# Fitting a minibinder to a Bacillota plasmid stabilization protein

The binder covered a largely helical surface of its target, a plasmid stabilization protein from Bacillota. Leucine and isoleucine side chains formed a hydrophobic patch there, bordered by polar and charged residues.

Target sequence: MKYSVIRTDKFNDQLTDIILYINATFSKKEAIEYLDFLEIQINNLSEFLYIGVVPSYQPIAKQGYRALVCKQNIIFYKVNEEKKEIVLHIIVSSKKNYLYMI

Starting minibinder, 82 residues: MSALELLKEIVRKFRKFWDELEDDKASRYPQEKLKEMARELEELIESGNADLEEFENVADQIEVLIRINRKRYSRYRDDDDD

The two are predicted to dock like this:
Amino acid sequence: MKYSVIRTDKFNDQLTDIILYINATFSKKEAIEYLDFLEIQINNLSEFLYIGVVPSYQPIAKQGYRALVCKQNIIFYKVNEEKKEIVLHIIVSSKKNYLYMI
Amino acid sequence: MSALELLKEIVRKFRKFWDELEDDKASRYPQEKLKEMARELEELIESGNADLEEFENVADQIEVLIRINRKRYSRYRDDDDD
Repeated sequence: MKYSVIRTDKFNDQLTDIILYINATFSKKEAIEYLDFLEIQINNLSEFLYIGVVPSYQPIAKQGYRALVCKQNIIFYKVNEEKKEIVLHIIVSSKKNYLYMI
Repeated sequence: MSALELLKEIVRKFRKFWDELEDDKASRYPQEKLKEMARELEELIESGNADLEEFENVADQIEVLIRINRKRYSRYRDDDDD
């Protein structure tokens, strides 16, 4: 059984910026390959809801966020068990201060 | 393939994908980026100043945006016709 995946506008904006960055910096091929990889990870997440880790930063963890590491980037998401939904809130570089971006 | 032929192919891909998106009430950000790129492409054509590299760069951006939007539009259905 798969949960529905809801992507926020912020997540979509950030994903688009990441993929466009890869396209501009490396190549279209690498951008598309990374996009395909991300989509596989998101699909796996819809079946394995809690595969992401609980963040160590307690204010974020207390809000119900989980973190899925996707190579250089981290997806912060929440599980809504009542609606059977996963909400992808943001995707950010694992090397940036993402506490500021949440 | 000449720059004009590449441009025509890009416009054709964009219009086909755009028609698929117009019926949908999903997030507007990738759609707004596509509209922006379409305007930029039209300006390049009208200016008469663009070279092949500029067209290719815009084409790559449009293709990437189309791929992102197609995934969002499908809502992760198994639609593998890219």

All structures and binding outcomes here were computed, and none was measured in a laboratory.

At the start, the binder's third helix laid Val64, Leu65 and Ile68 across the target's Ile19 and Leu20, while Tyr29 on its second helix hydrogen-bonded to target Asp17. Each round edited the parent sequence, meaning the best design so far, and was compared with it.

## Round 1: E63Q, R67E, Y76F

In this binder, E63Q, R67E and Y76F together were predicted to reduce binding. No reliable pose emerged. Binder Glu63 had formed a salt bridge with target Lys28, which neutral glutamine could not reproduce. Binder Arg67 had rested on target Ile32, while Tyr76, in a loop, had only grazed target Val5. The parent sequence stayed.

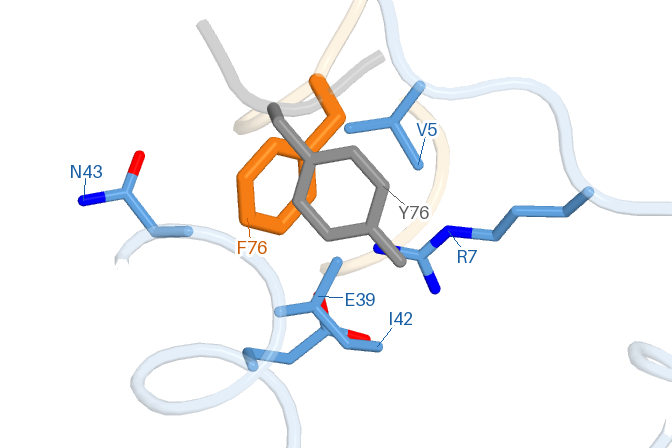
Y76F with target Val5, Arg7 and Glu39, showing the old side chain in gray, the new in orange and target residues in blue. Only one of the repeated predictions is pictured each time, with dashes for its possible hydrogen bonds; the discussion ignores those that don't recur across predictions.

## Round 2: A3L

The A3L variant looked, in the model, like a far better binder than the parent sequence. Neither side chain at this first-helix position held a target contact, so the effect was presumably indirect. The pose shifted, and the binder's second helix engaged more fully: Lys33 gained a salt bridge to target Asp17, and Met37 met target Leu20. A3L was carried forward.

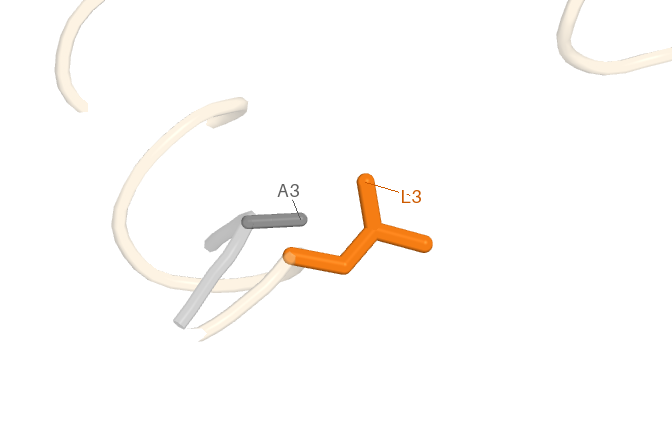
A3L, with no target residue near enough to draw.

## Round 3: E63F, I68V, K71P

Bearing E63F, I68V and K71P, the binder was predicted to bind much less strongly. In a shifted pose, binder Phe63 touched target Lys28 and Ile32, and the smaller Val68 traded target Thr16 for Arg7, Leu15 and Leu35. Binder Pro71 lost the lysine's contact with target Glu39 and may have distorted the third helix, since proline lacks a backbone hydrogen-bond donor. All were discarded.

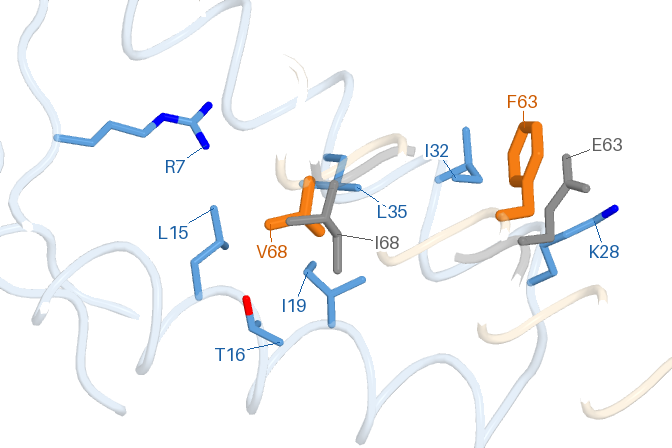
I68V and E63F with target Leu15, Ile19, Lys28 and Ile32.

## Round 4: D60G, R67N, K71L

Together, D60G, R67N and K71L sharply reduced predicted binding. The model could not place the binder confidently. The edits removed three charges from its third helix: Asp60 had paired with target Lys28, Arg67 had touched target Ile32, and Lys71 had met target Glu39. Their effects could not be separated, and none was kept.

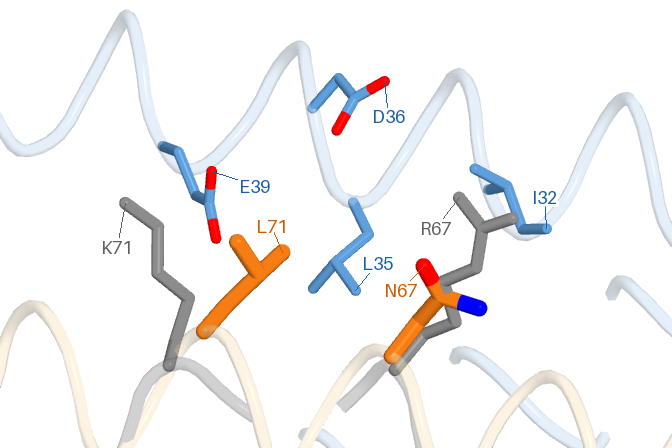
K71L and R67N with target Ile32, Asp36 and Glu39.

## Round 5: R72Q

The R72Q variant was modelled as a worse binder than the parent sequence. Glutamine lay against target Asn12 as arginine had, so the local contacts explained little. Farther away, binder Lys33 and Met37 let go of target Asp17 and Leu20, which may have accounted for the decline. The parent sequence stood.

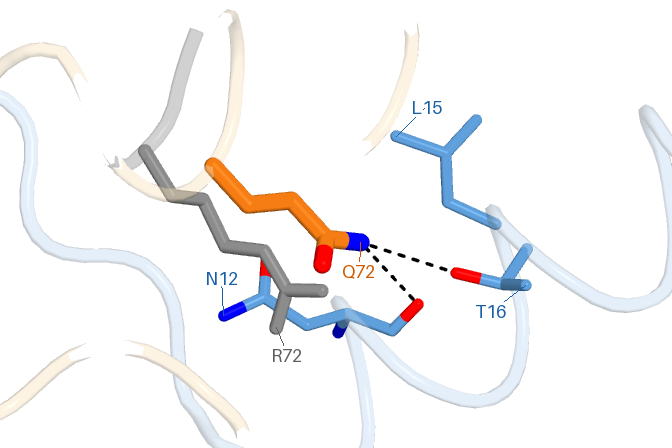
R72Q with target Asn12, Leu15 and Thr16.

## Round 6: Y29W, K33L, I68L

With Y29W, K33L and I68L, the binder was expected to bind far less strongly. Its pose was uncertain. Both binder partners of target Asp17 had been replaced, removing Tyr29's hydroxyl and Lys33's charge. Leucine also reshaped binder position 68, which had sat on target Thr16 and Ile19. The set was dropped.

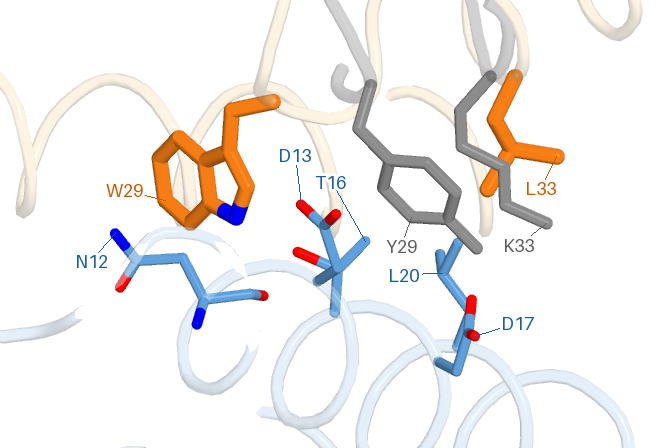
Y29W and K33L, laid onto the earlier pose, with target Asp13, Asp17 and Leu20.

## Round 7: Y29W, M37D, D60E

In this binder, Y29W, M37D and D60E were predicted to reduce binding greatly. No dependable pose was found. Besides the bulkier ring at binder position 29, a carboxylate replaced the methionine that had covered target Leu20, a likely mismatch. D60E lengthened the acid facing target Lys28. None was retained.

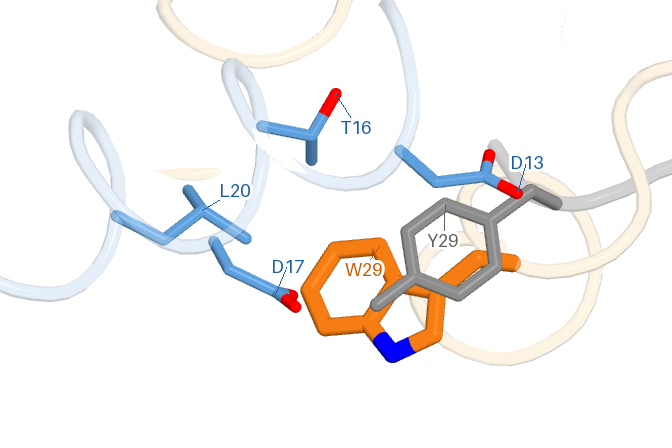
Y29W with target Asp13, Thr16, Asp17 and Leu20.

## Round 8: R72D

The R72D variant looked like a far worse binder than the parent sequence in the prediction. This single edit left the binder without a trustworthy pose. Aspartate was perhaps too short to replace arginine against target Asn12, and its charge may have suited this acidic face poorly. Arginine stayed.

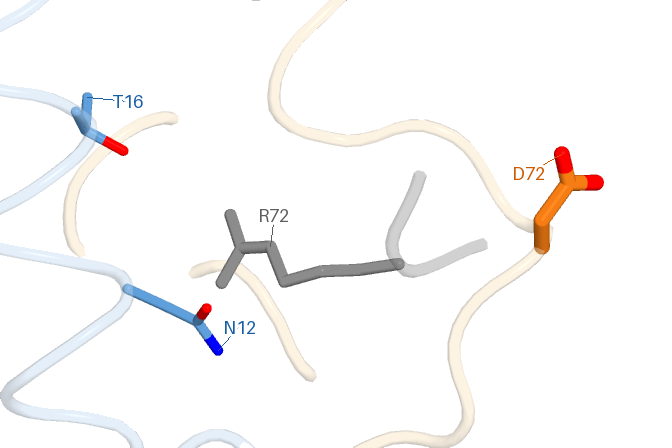
R72D, laid onto the earlier pose, with target Asn12 and Thr16.

## Round 9: R72K

Bearing the R72K substitution, the binder was computed to bind much less strongly. Lysine made no lasting contact with target Asn12, and neighboring binder Lys71 lost target Glu39. Positive charge alone was apparently insufficient, perhaps because this site preferred the flat polar end shared by arginine and glutamine. The edit was discarded.

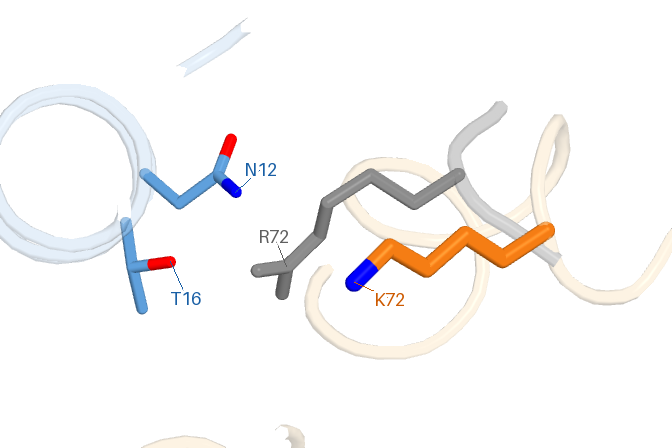
R72K with target Asn12 and Thr16.

## Round 10: Y29R

Y29R greatly reduced predicted binding. Arginine kept tyrosine's packing against target Asp13 and Thr16 and formed a salt bridge with target Asp17. However, binder Lys33 lost its own bridge to that aspartate, and binder Met37 left target Leu20. The new cation may simply have displaced an existing partner. Tyrosine stayed.

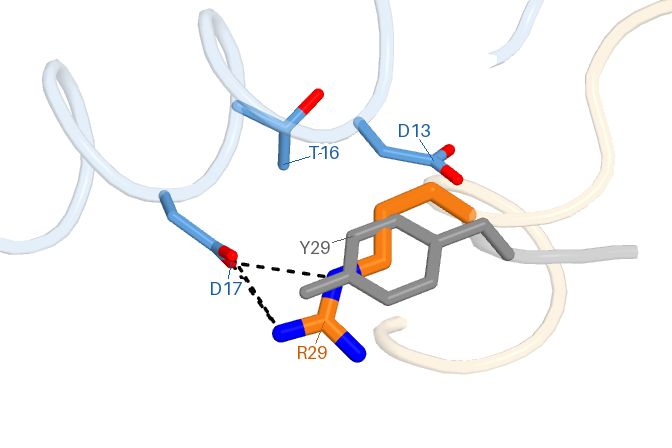
Y29R with target Asp13, Thr16 and Asp17.

## Round 11: L65I, K71A, R72F

The L65I, K71A, R72F variant was modelled as far worse than the parent sequence. Binder Ile65 settled on target Leu20, Ala71 still touched target Glu39, and Phe72 left target Asn12 for Arg7 and Leu15. The pose moved, and binder Tyr29 lost target Thr16 and Asp17. The new hydrophobic contacts apparently did not compensate, and the set was dropped.

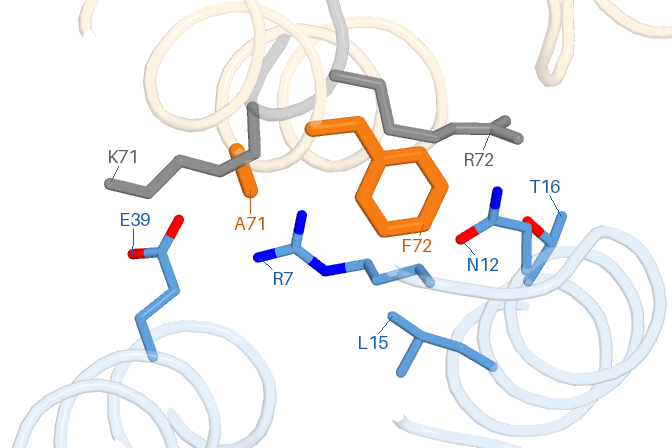
R72F and K71A with target Arg7, Asn12, Leu15 and Glu39.

## Round 12: K33Q, I68L, R72S

Carrying K33Q, I68L and R72S, the binder was predicted to bind far less strongly. The model settled on no convincing pose. Binder Gln33 lacked the charge that had paired with target Asp17, Leu68 altered the shape facing target Ile19, and Ser72 offered less reach toward target Asn12. The parent sequence remained.

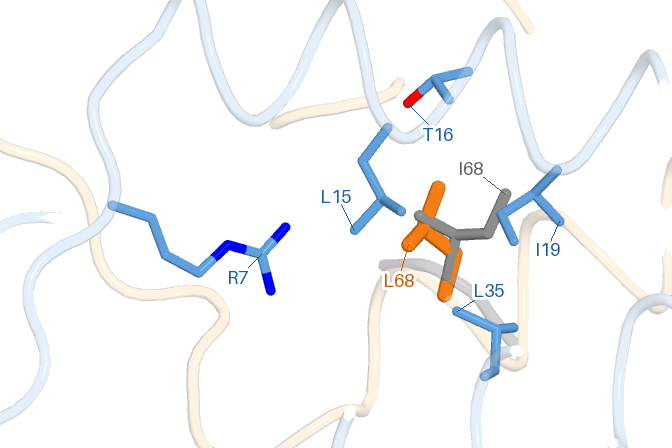
I68L with target Leu15, Thr16, Ile19 and Leu35.

## Round 13: P30I, K71Y, R72Q

In this binder, P30I, K71Y and R72Q were predicted to boost binding. Where lysine had met only target Glu39, binder Tyr71 spread across target Leu35, Asp36 and Glu39, hydrogen-bonding to Asp36. Binder Gln72 gained hydrogen bonds to the target's Asn12 backbone and Thr16. Binder Ile30 merely brushed that threonine.

R72Q alone had lowered predicted binding, so its effect seemed to depend on context, and no single edit could take the credit. All three were carried forward.

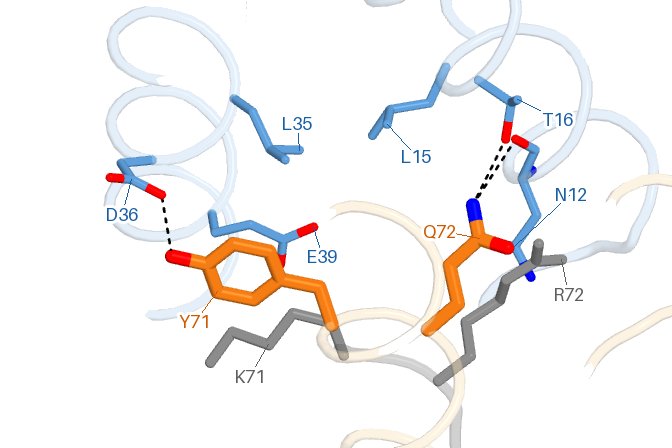
K71Y and R72Q with target Asn12, Thr16, Leu35, Asp36 and Glu39.

## Round 14: I68T

The I68T variant looked like a worse binder than the parent sequence in the model. Isoleucine had covered target Thr16, Ile19 and Leu20, whereas threonine touched only target Leu15. The pose shifted, and binder Arg67 lost a salt bridge with target Asp36. Threonine was probably too small and polar for this patch, and isoleucine stayed.

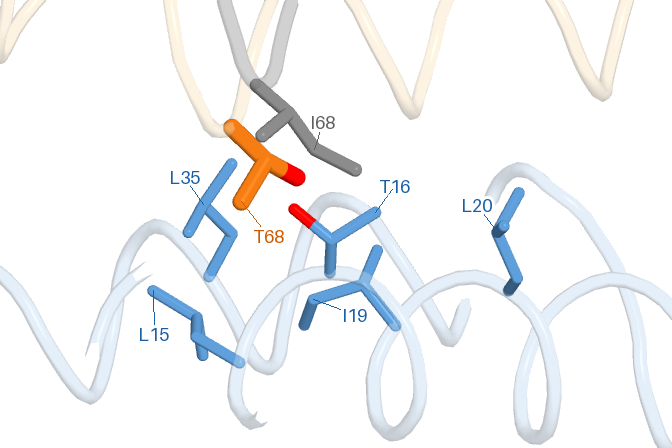
I68T with target Leu15, Thr16, Ile19 and Leu20.

## Round 15: Y29H, Y73D, D82Q

Bearing Y29H, Y73D and D82Q, the binder was predicted to bind more strongly. Binder His29 preserved the packing on target Asp13 and Thr16 and the hydrogen bond to target Asp17, without displacing binder Lys33. The two loop positions held no target contact before or after. The contacts did not explain the gain. All three edits entered the parent sequence.

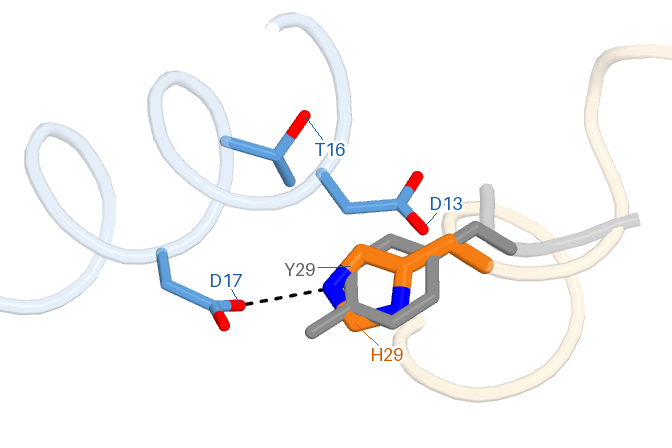
Y29H with target Asp13, Thr16 and Asp17.

## Round 16: I30V, V64I, R77A

Together, I30V, V64I and R77A sharply reduced predicted binding. Binder Val30 still grazed target Thr16, and R77A removed a like charge near target Arg7. The larger binder Ile64 kept target Asn23 and Lys28 but lost Ala31. Elsewhere, binder Lys33 lost target Asp17, while Met37 and Ile68 left target Leu20, plausibly outweighing any relief of repulsion. None was kept.

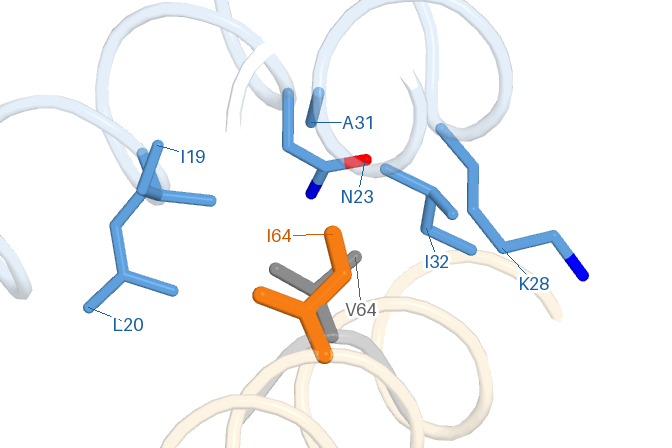
V64I with target Asn23, Lys28 and Ala31.

## Round 17: M37F

The M37F variant was modelled as neither better nor worse than the parent sequence. Phenylalanine lay on target Leu20 as methionine had, suggesting that either large hydrophobic side chain could serve. Methionine was retained.

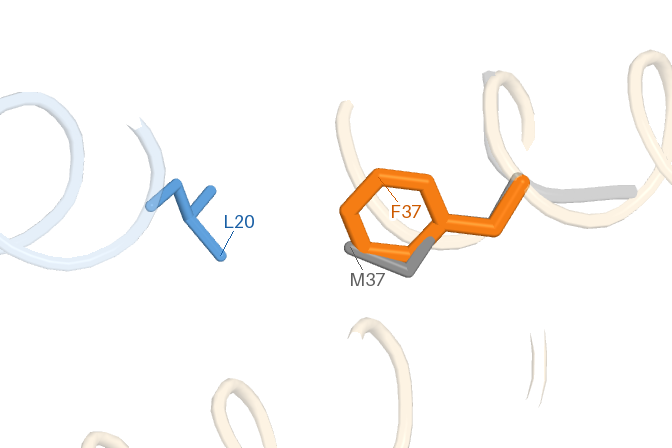
M37F with target Leu20.

## Round 18: R67K

Bearing the R67K substitution, the binder was predicted to bind with about the same strength. Lysine kept the contact with target Leu35 and added Ile32, but lost arginine's salt bridge to target Asp36. The exchange may have balanced out, and arginine stayed.

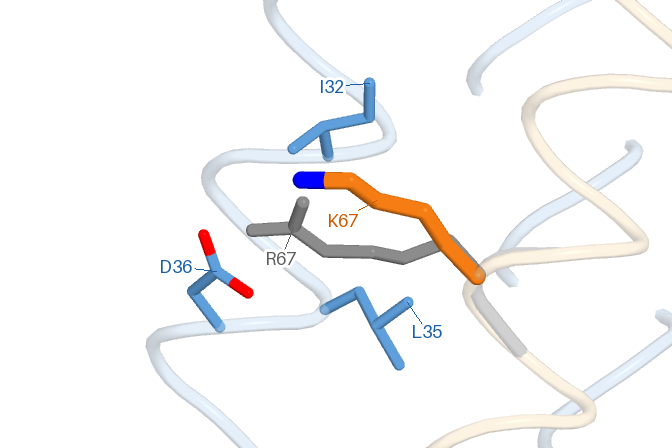
R67K with target Ile32, Leu35 and Asp36.

## What the predictions favored

The best design came from round 15 and carried A3L, Y29H, P30I, K71Y, R72Q, Y73D and D82Q. It had a confidently modelled interface and far better predicted binding than the start.

Final sequence: MSLLELLKEIVRKFRKFWDELEDDKASRHIQEKLKEMARELEELIESGNADLEEFENVADQIEVLIRINRYQDSRYRDDDDQ

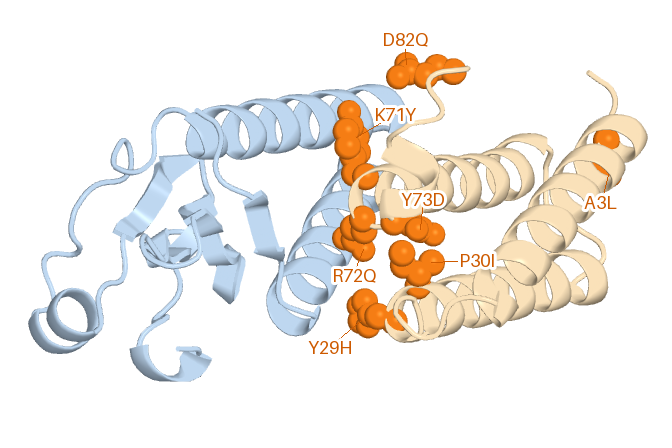
The final complex, with the target pale blue, the binder pale orange and side chains differing from the start as orange spheres.

The predictions favored hydrophobic cover for target Ile19 and Leu20, supplied by binder Ile68, Leu65 and methionine or phenylalanine at 37, with compact Val64 alongside. Leu3 helped from outside the interface.

Around this center, they favored matched polar partners. Binder His29 and Lys33 shared target Asp17, while binder Asp60 and Glu63 paired with target Lys28. Arginine or lysine at binder position 67 and the ring of Tyr71 covered target Leu35, with the tyrosine also bonding to Asp36. In that company, binder Gln72 bonded to target Asn12 and Thr16.

The single edits to avoid were threonine at binder position 68, arginine at 29, and aspartate or lysine at 72. More broadly, the predictions disfavored changes that gained a local contact while pulling the binder's second helix off target Asp17 and Leu20.